# Nanobody design against Synechocystis Slr7025

The nanobody covered a surface of Slr7025, a protein from an unclassified Synechocystis, made up of a short helical stretch, neighbouring loops and parts of strands. All structures and binding effects described here came from computer modelling, and none was measured.

Target sequence: MNITFKFNFMSYKHYFSPKHKPEITQAITITEPAIIFRLNKTYSTNLSQQEIYDITRSDWILGHRREKAEYGFAAFKGVVLQVYRIDRWDFSGKVTDVGRQRWFFEGKVATEMQDYINGNISHYFKKGDRSPTKYLNC

Starting nanobody sequence: QVQLVESGGGLVQSGDSLRLSCTASGRITRNFEMGWYRQAPGKRRELVADITYDGSTIYADSVKGRFTISRDNTKDTVYLQMNSLKPEDTAVYYCNAFHTDTGDDYWGKGTQVTVSS

Residues are numbered sequentially along each chain, without an antibody numbering scheme. All substitutions were in the nanobody, and each mutant was built on and compared with the best design so far, called the current lead.

## 1. Asn31 to Tyr

Changing Asn31 to Tyr in CDR1 was expected to enhance affinity greatly. The asparagine had hydrogen bonded to target Arg65, whereas the tyrosine packed against it. An aromatic ring offers arginine a broad, flat surface, which may have outweighed the lost bond. Nanobody Glu33 also stopped packing against Arg65, and nanobody Thr52 and Ser56 lost contacts with target Lys68. This mutant became the current lead.

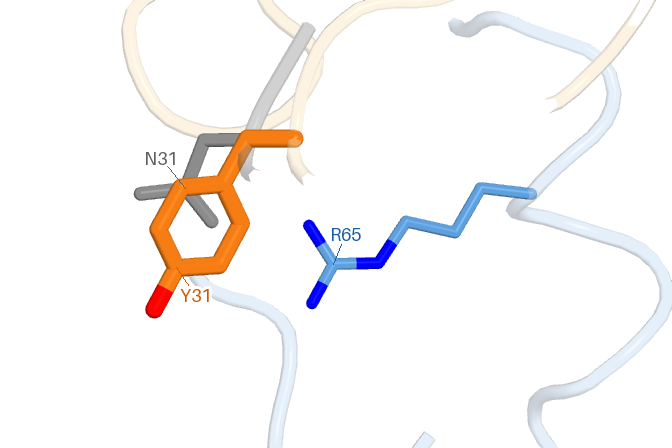
Asn31 to Tyr beside target Arg65, with the old side chain in gray, the new one in orange and the target in blue. Only one of the repeated predictions is pictured each time, with dashes for its possible hydrogen bonds; the discussion ignores those that don't recur across predictions.

## 2. Asp54 to Ser and Thr102 to Ala

With Asp54 to Ser in CDR2 and Thr102 to Ala in CDR3, the modelled interface deteriorated. Serine could not keep the aspartate's salt bridge to target Lys68, while position 102 only grazed target Ser131 before and after. Nanobody Asp101 gained a backbone hydrogen bond to Ser131, and Asp104 a salt bridge to target Arg130. The lost charge pair was a plausible cause, though neither substitution was tested alone. Both were dropped.

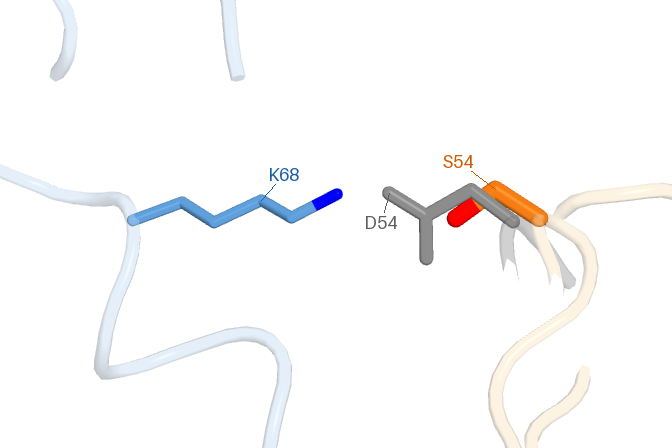
Asp54 to Ser, shown with target Lys68.

## 3. Thr100 to Asp and Asp105 to Arg

The CDR3 mutant combining Thr100 to Asp with Asp105 to Arg was predicted to bind far worse. In the current lead, Thr100 hydrogen bonded to and packed against target Arg65, and Asp105 formed a salt bridge with target Arg100. The mutant could not be placed reliably and was discarded. Putting an arginine opposite another arginine may have caused repulsion, but Asp100 could also have contributed.

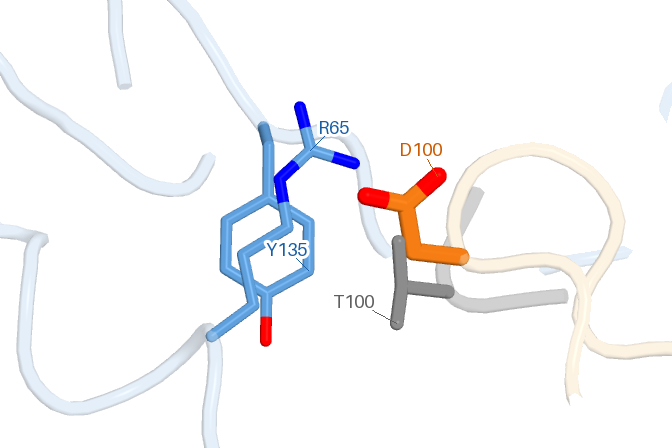
Thr100 to Asp with target Arg65 and Tyr135, the mutant overlaid on the earlier design's pose.

## 4. Ser56 to Asp and Ile58 to Glu

Ser56 to Asp and Ile58 to Glu, both in CDR2, together improved the modelled interface. Ser56 had only brushed target His64 and Lys68, whereas Asp56 packed against His64. Position 58 traded its packing on His64 for a salt bridge with target Arg66. Added negative charge probably suited this basic helix, although the two contributions could not be separated. Both substitutions joined Tyr31 in the current lead.

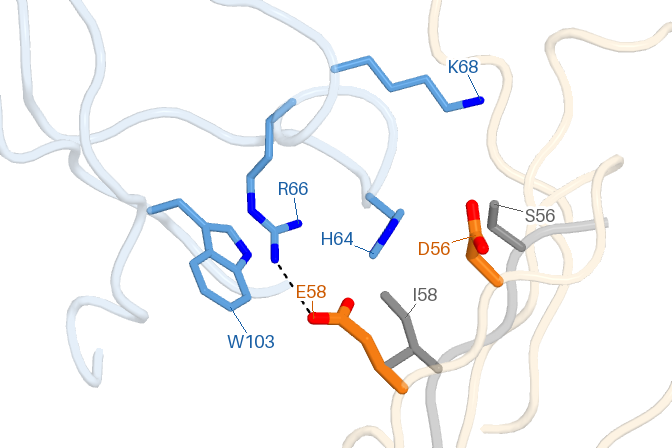
Ser56 to Asp and Ile58 to Glu, with target His64, Arg66, Lys68 and Trp103.

## 5. His99 to Asn and Thr100 to Glu

Pairing His99 to Asn with Thr100 to Glu in CDR3 was expected to reduce affinity sharply. Position 99 had no lasting target contact in either form. In place of the threonine's contacts with target Arg65, Glu100 packed against target Gly63 and Arg65 and hydrogen bonded to their backbone. Nanobody Glu33 lost its own bond to the Arg65 backbone, and Asp104 gained a salt bridge with target Arg130. The pair was not kept.

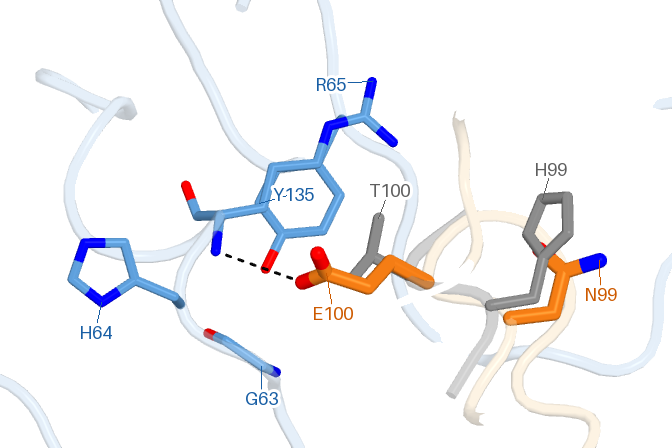
His99 to Asn and Thr100 to Glu, with target Gly63, His64, Arg65 and Tyr135.

## 6. Thr100 to Glu

On its own, Thr100 to Glu was far inferior by the score. The glutamate packed against target Gly63 and Arg65 and bonded to the backbone of His64 and Arg65, the same stretch that nanobody Glu33 used. Glu33 lost its Arg65 bond and its packing on His64. This suggested that two like-charged side chains were competing for one site. The current lead kept its threonine.

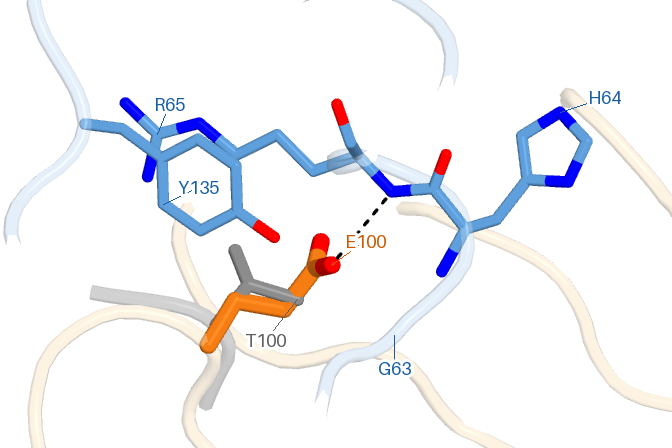
Thr100 to Glu, shown with target Gly63, His64, Arg65 and Tyr135.

## 7. His99 to Asn and Asp101 to Tyr

When His99 to Asn was combined with Asp101 to Tyr in CDR3, predicted binding was much worse. His99 had no stable contact to lose, but Asp101 formed a salt bridge with target Arg65 in the current lead. No dependable pose emerged. Removing that charge was a likely cause, though an effect of Asn99 on loop shape could not be excluded. Neither change was retained.

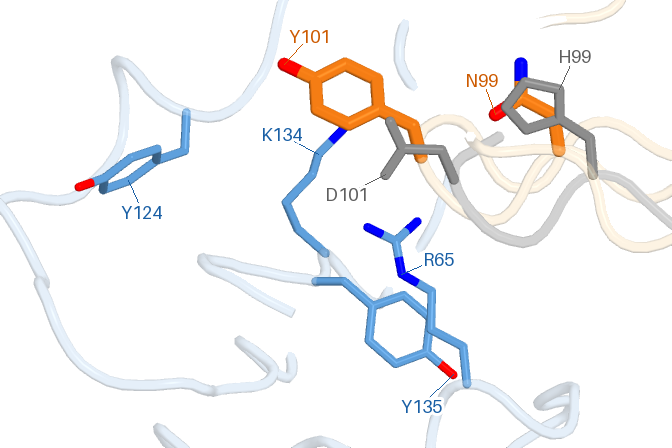
His99 to Asn and Asp101 to Tyr, with target Arg65, Tyr124, Lys134 and Tyr135.

## 8. Glu33 to Leu

Glu33 to Leu in CDR1 made the modelled interface deteriorate severely. The glutamate had packed against target Gly63 and His64 and hydrogen bonded to the backbone of His64 and Arg65. A leucine side chain cannot form such bonds, and the mutant's position on the target was uncertain. In this background, the interface apparently depended on that acidic anchor. The substitution was set aside.

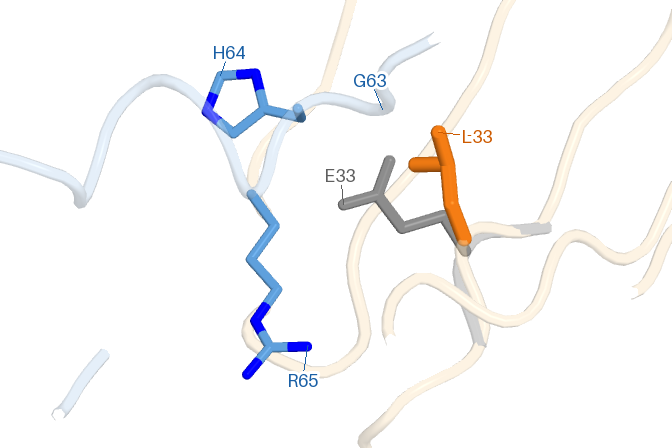
Glu33 to Leu with target Gly63, His64 and Arg65, the mutant overlaid on the earlier design's pose.

## 9. Asp54 to Tyr and Thr100 to Glu

The mutant carrying Asp54 to Tyr and Thr100 to Glu was predicted to bind far worse. By this stage Asp54 had no persistent target contact, and tyrosine made none either. Glu100 again packed against target Gly63 and Arg65 and bonded to the backbone of His64 and Arg65, while nanobody Glu33 lost its Arg65 bond. The pattern matched Glu100 alone, and the current lead was unchanged.

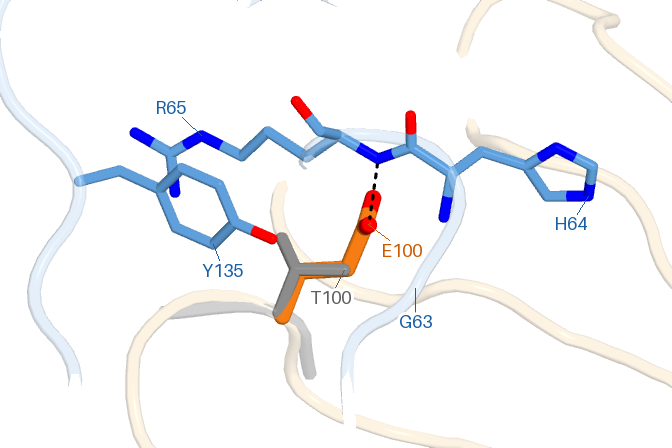
Thr100 to Glu in this double mutant, with target Gly63, His64, Arg65 and Tyr135.

## 10. Phe98 to Gly

Phe98 to Gly in CDR3 was expected to reduce affinity greatly. The ring had packed against target Ile61, Leu62, Gly63 and Arg100, whereas glycine hardly reached Arg100. Nanobody Asn96 also lost its hydrogen bond to that arginine. Nanobody Arg44, Thr100 and Trp107 gained packing on target Val95, Tyr135 and Arg100, respectively, but this apparently could not replace the ring. Phe98 stayed.

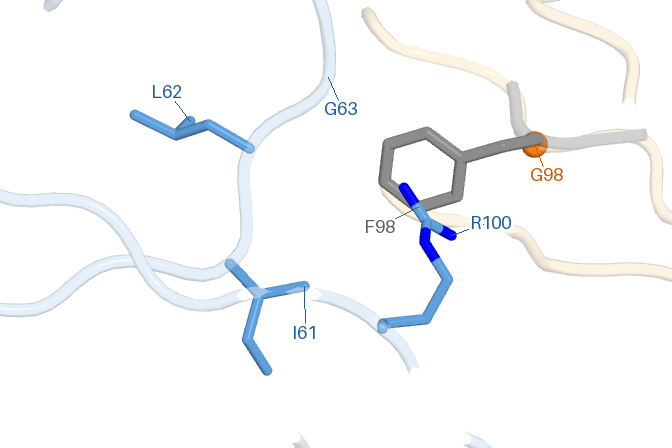
Phe98 to Gly, shown with target Ile61, Leu62, Gly63 and Arg100.

## 11. Tyr31 to Glu and Phe98 to Val

Tyr31 to Glu together with Phe98 to Val was inferior by the score. Despite its complementary charge, Glu31 only skimmed target Arg65, and Val98 retained packing on target Arg100 alone. CDR2 gained some packing, but nanobody Glu33 lost its contacts with target His64, and framework Tyr37 lost its hydrogen bond to Arg100. Losing either ring could have been responsible, and the mutant was dropped.

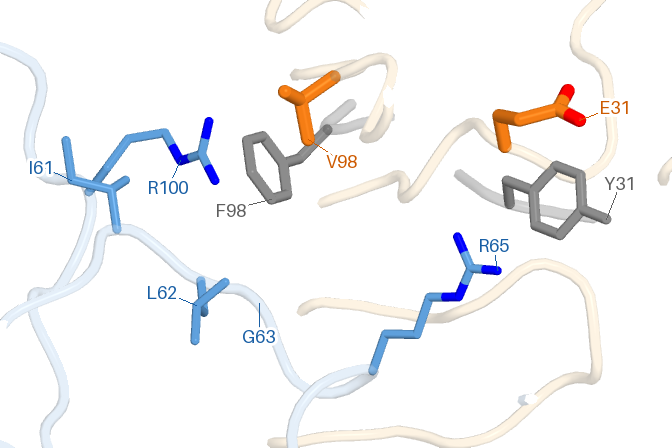
Tyr31 to Glu and Phe98 to Val, with target Ile61, Leu62, Gly63, Arg65 and Arg100.

## 12. Asp105 to Pro

Predicted affinity fell steeply with Asp105 to Pro in CDR3. The salt bridge to target Arg100 disappeared, and proline made no lasting contact. Nanobody Asn96 also lost its bond to Arg100, and Phe98 its packing on target Ile61. The aspartate may have held the arginine in place for its neighbours, although proline could also have distorted the loop. Asp105 was retained.

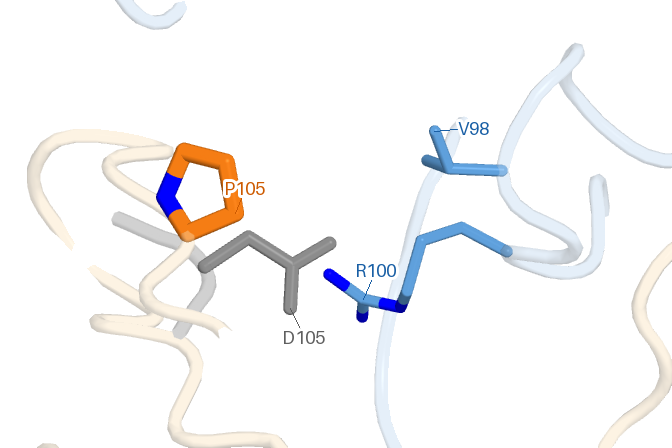
Asp105 to Pro, shown with target Val98 and Arg100.

## 13. Glu33 to Leu and Gly103 to Thr

Combining Glu33 to Leu with Gly103 to Thr gave a mutant that was far inferior by the score. Gly103, in CDR3, had made no regular target contact, while Glu33 had bonded to the backbone of target His64 and Arg65. As with Leu33 alone, the model found no convincing placement, so Thr103 evidently offered no rescue. Neither was carried forward.

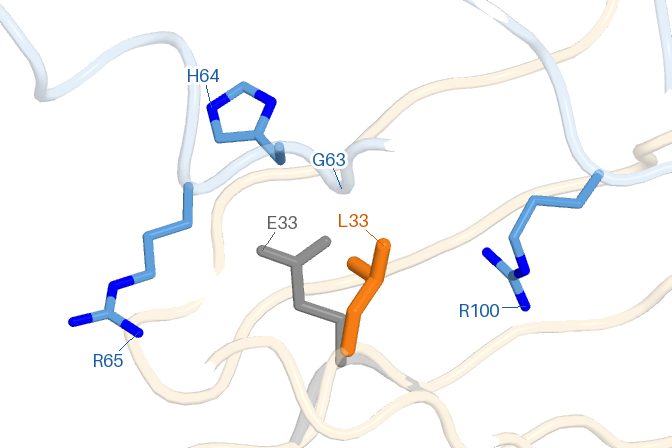
Glu33 to Leu with target Gly63, His64, Arg65 and Arg100, the mutant overlaid on the earlier design's pose.

## 14. Asp56 to Phe and Asp105 to Pro

With Asp56 to Phe and Asp105 to Pro, the modelled interface deteriorated markedly. Phe56 packed against target His64, as the aspartate had. Pro105 again removed the salt bridge to target Arg100, nanobody Asn96 lost its bond there, and Phe98 lost packing on target Ile61 and Gly63. Pro105 alone had produced a large loss, so little could be concluded about Phe56. The mutant was discarded.

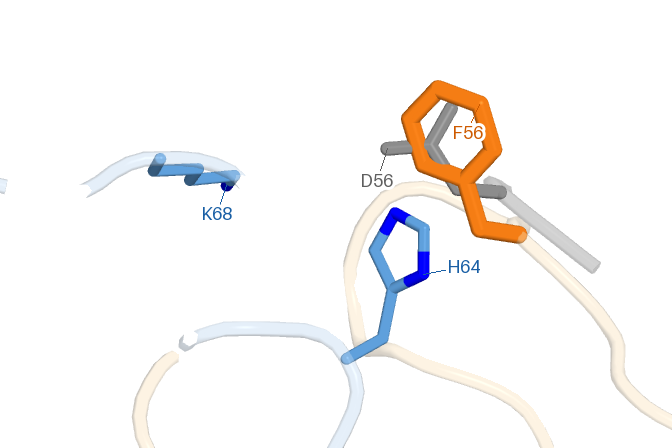
Asp56 to Phe, shown with target His64 and Lys68.

## 15. Asn96 to Tyr

The CDR3 mutant Asn96 to Tyr was predicted to bind worse. The small amide had hydrogen bonded to target Arg100, whereas the tyrosine made only marginal contact. Nanobody Arg44, Glu58 and Trp107 gained packing, but Phe98 lost contact with target Ile61. The bulky ring probably fitted poorly among the side chains around the arginine, and Asn96 stayed in the current lead.

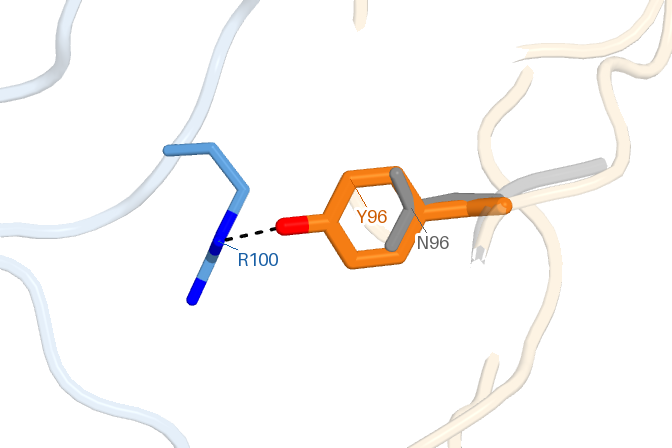
Asn96 to Tyr beside target Arg100.

## 16. Phe98 to Leu

Phe98 to Leu was expected to reduce affinity substantially. The phenylalanine had spanned target Ile61, Leu62, Gly63 and Arg100, and the leucine mutant had no reliable pose from which to read contacts. Hydrophobicity alone seemed insufficient here, suggesting a need for the ring's reach and flat shape. The change was not adopted.

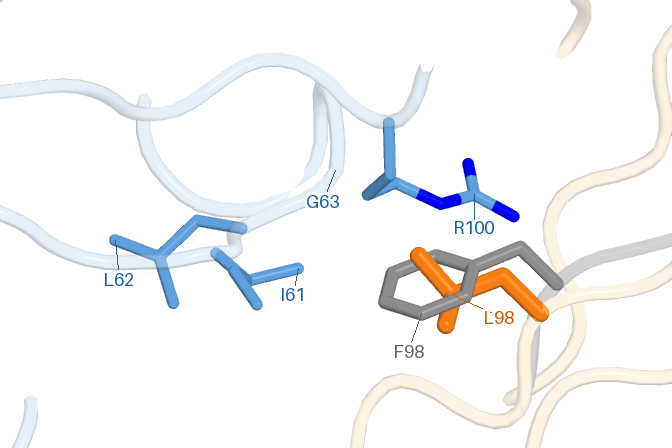
Phe98 to Leu, shown with target Ile61, Leu62, Gly63 and Arg100.

## 17. Tyr31 to Arg and Phe98 to Ile

Tyr31 to Arg plus Phe98 to Ile gave much worse predicted binding. Arg31 still packed against target Arg65 but brought a positive charge close to it. Ile98 contacted target Arg100 and no longer reached Ile61, Leu62 or Gly63. Repulsion and lost packing may both have contributed, and neither substitution was kept.

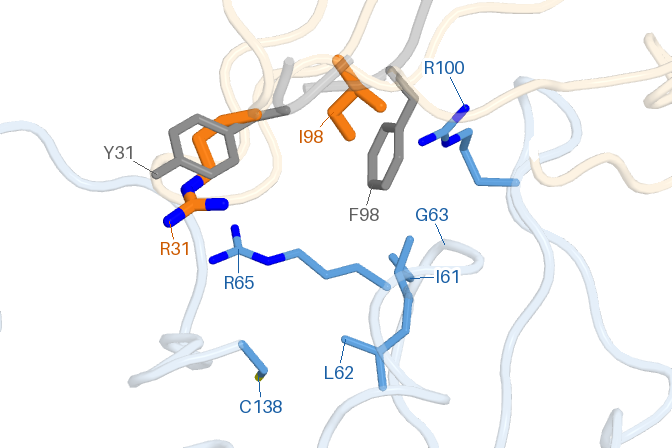
Tyr31 to Arg and Phe98 to Ile, with target Ile61, Leu62, Gly63, Arg65 and Arg100.

## 18. Glu33 to Leu and Thr100 to Glu

Made together, Glu33 to Leu and Thr100 to Glu were expected to enhance affinity, although each alone had caused a large predicted loss. Leu33 gave up the backbone bonds to target His64 and Arg65 and only grazed Gly63. Glu100 now formed a salt bridge with Arg65 and packed against it and target Tyr135. Nanobody Thr102 gained backbone-to-backbone hydrogen bonds with target Arg130 and Ser131, and Glu58 gained packing on His64, while Phe98 lost contact with Gly63.

The likely explanation was that this site needed one glutamate from these two positions but could not comfortably hold both. The mutant became the current lead.

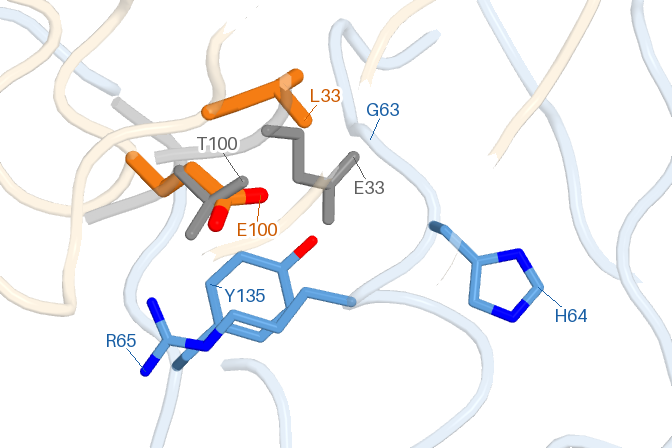
Glu33 to Leu and Thr100 to Glu, with target Gly63, His64, Arg65 and Tyr135.

## Final design

The best design carried Asn31 to Tyr, Glu33 to Leu, Ser56 to Asp, Ile58 to Glu and Thr100 to Glu. It had a confidently modelled interface and was predicted to bind far better than the starting nanobody.

Final nanobody sequence: QVQLVESGGGLVQSGDSLRLSCTASGRITRYFLMGWYRQAPGKRRELVADITYDGDTEYADSVKGRFTISRDNTKDTVYLQMNSLKPEDTAVYYCNAFHEDTGDDYWGKGTQVTVSS

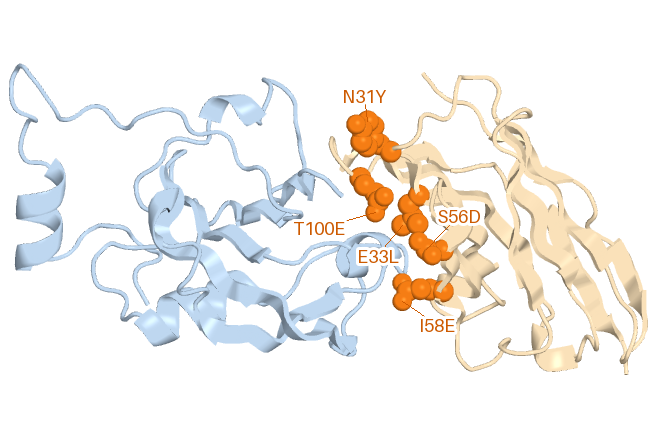
The whole final complex, with the target in pale blue, the nanobody in pale orange and side chains that differ from the start as orange spheres.

## What the predictions favored

Around target Arg100, the predictions favored a closely fitted group of nanobody side chains: acidic Asp105, hydrogen bonding Asn96 and Tyr37, and aromatic Phe98, which also reached target Ile61. Framework Arg45 and Trp107 packed against target Val98 nearby.

Along the target's basic helix, they favored acids. Nanobody Asp56 paired with target Lys68, Glu58 with target Arg66, and both Glu100 and Asp101 with target Arg65. Tyrosine was the preferred residue tried at nanobody position 31, although it was not among the final model's main contacts.

The changes to avoid were non-aromatic replacements for nanobody Phe98, a bulky ring at 96, loss of the acid at 105 and, probably, positive charges facing the target's arginines. Nanobody positions 33 and 100 had to be chosen together. A glutamate at just one was favored over both or neither, and Leu33 with Glu100 was the best modelled combination.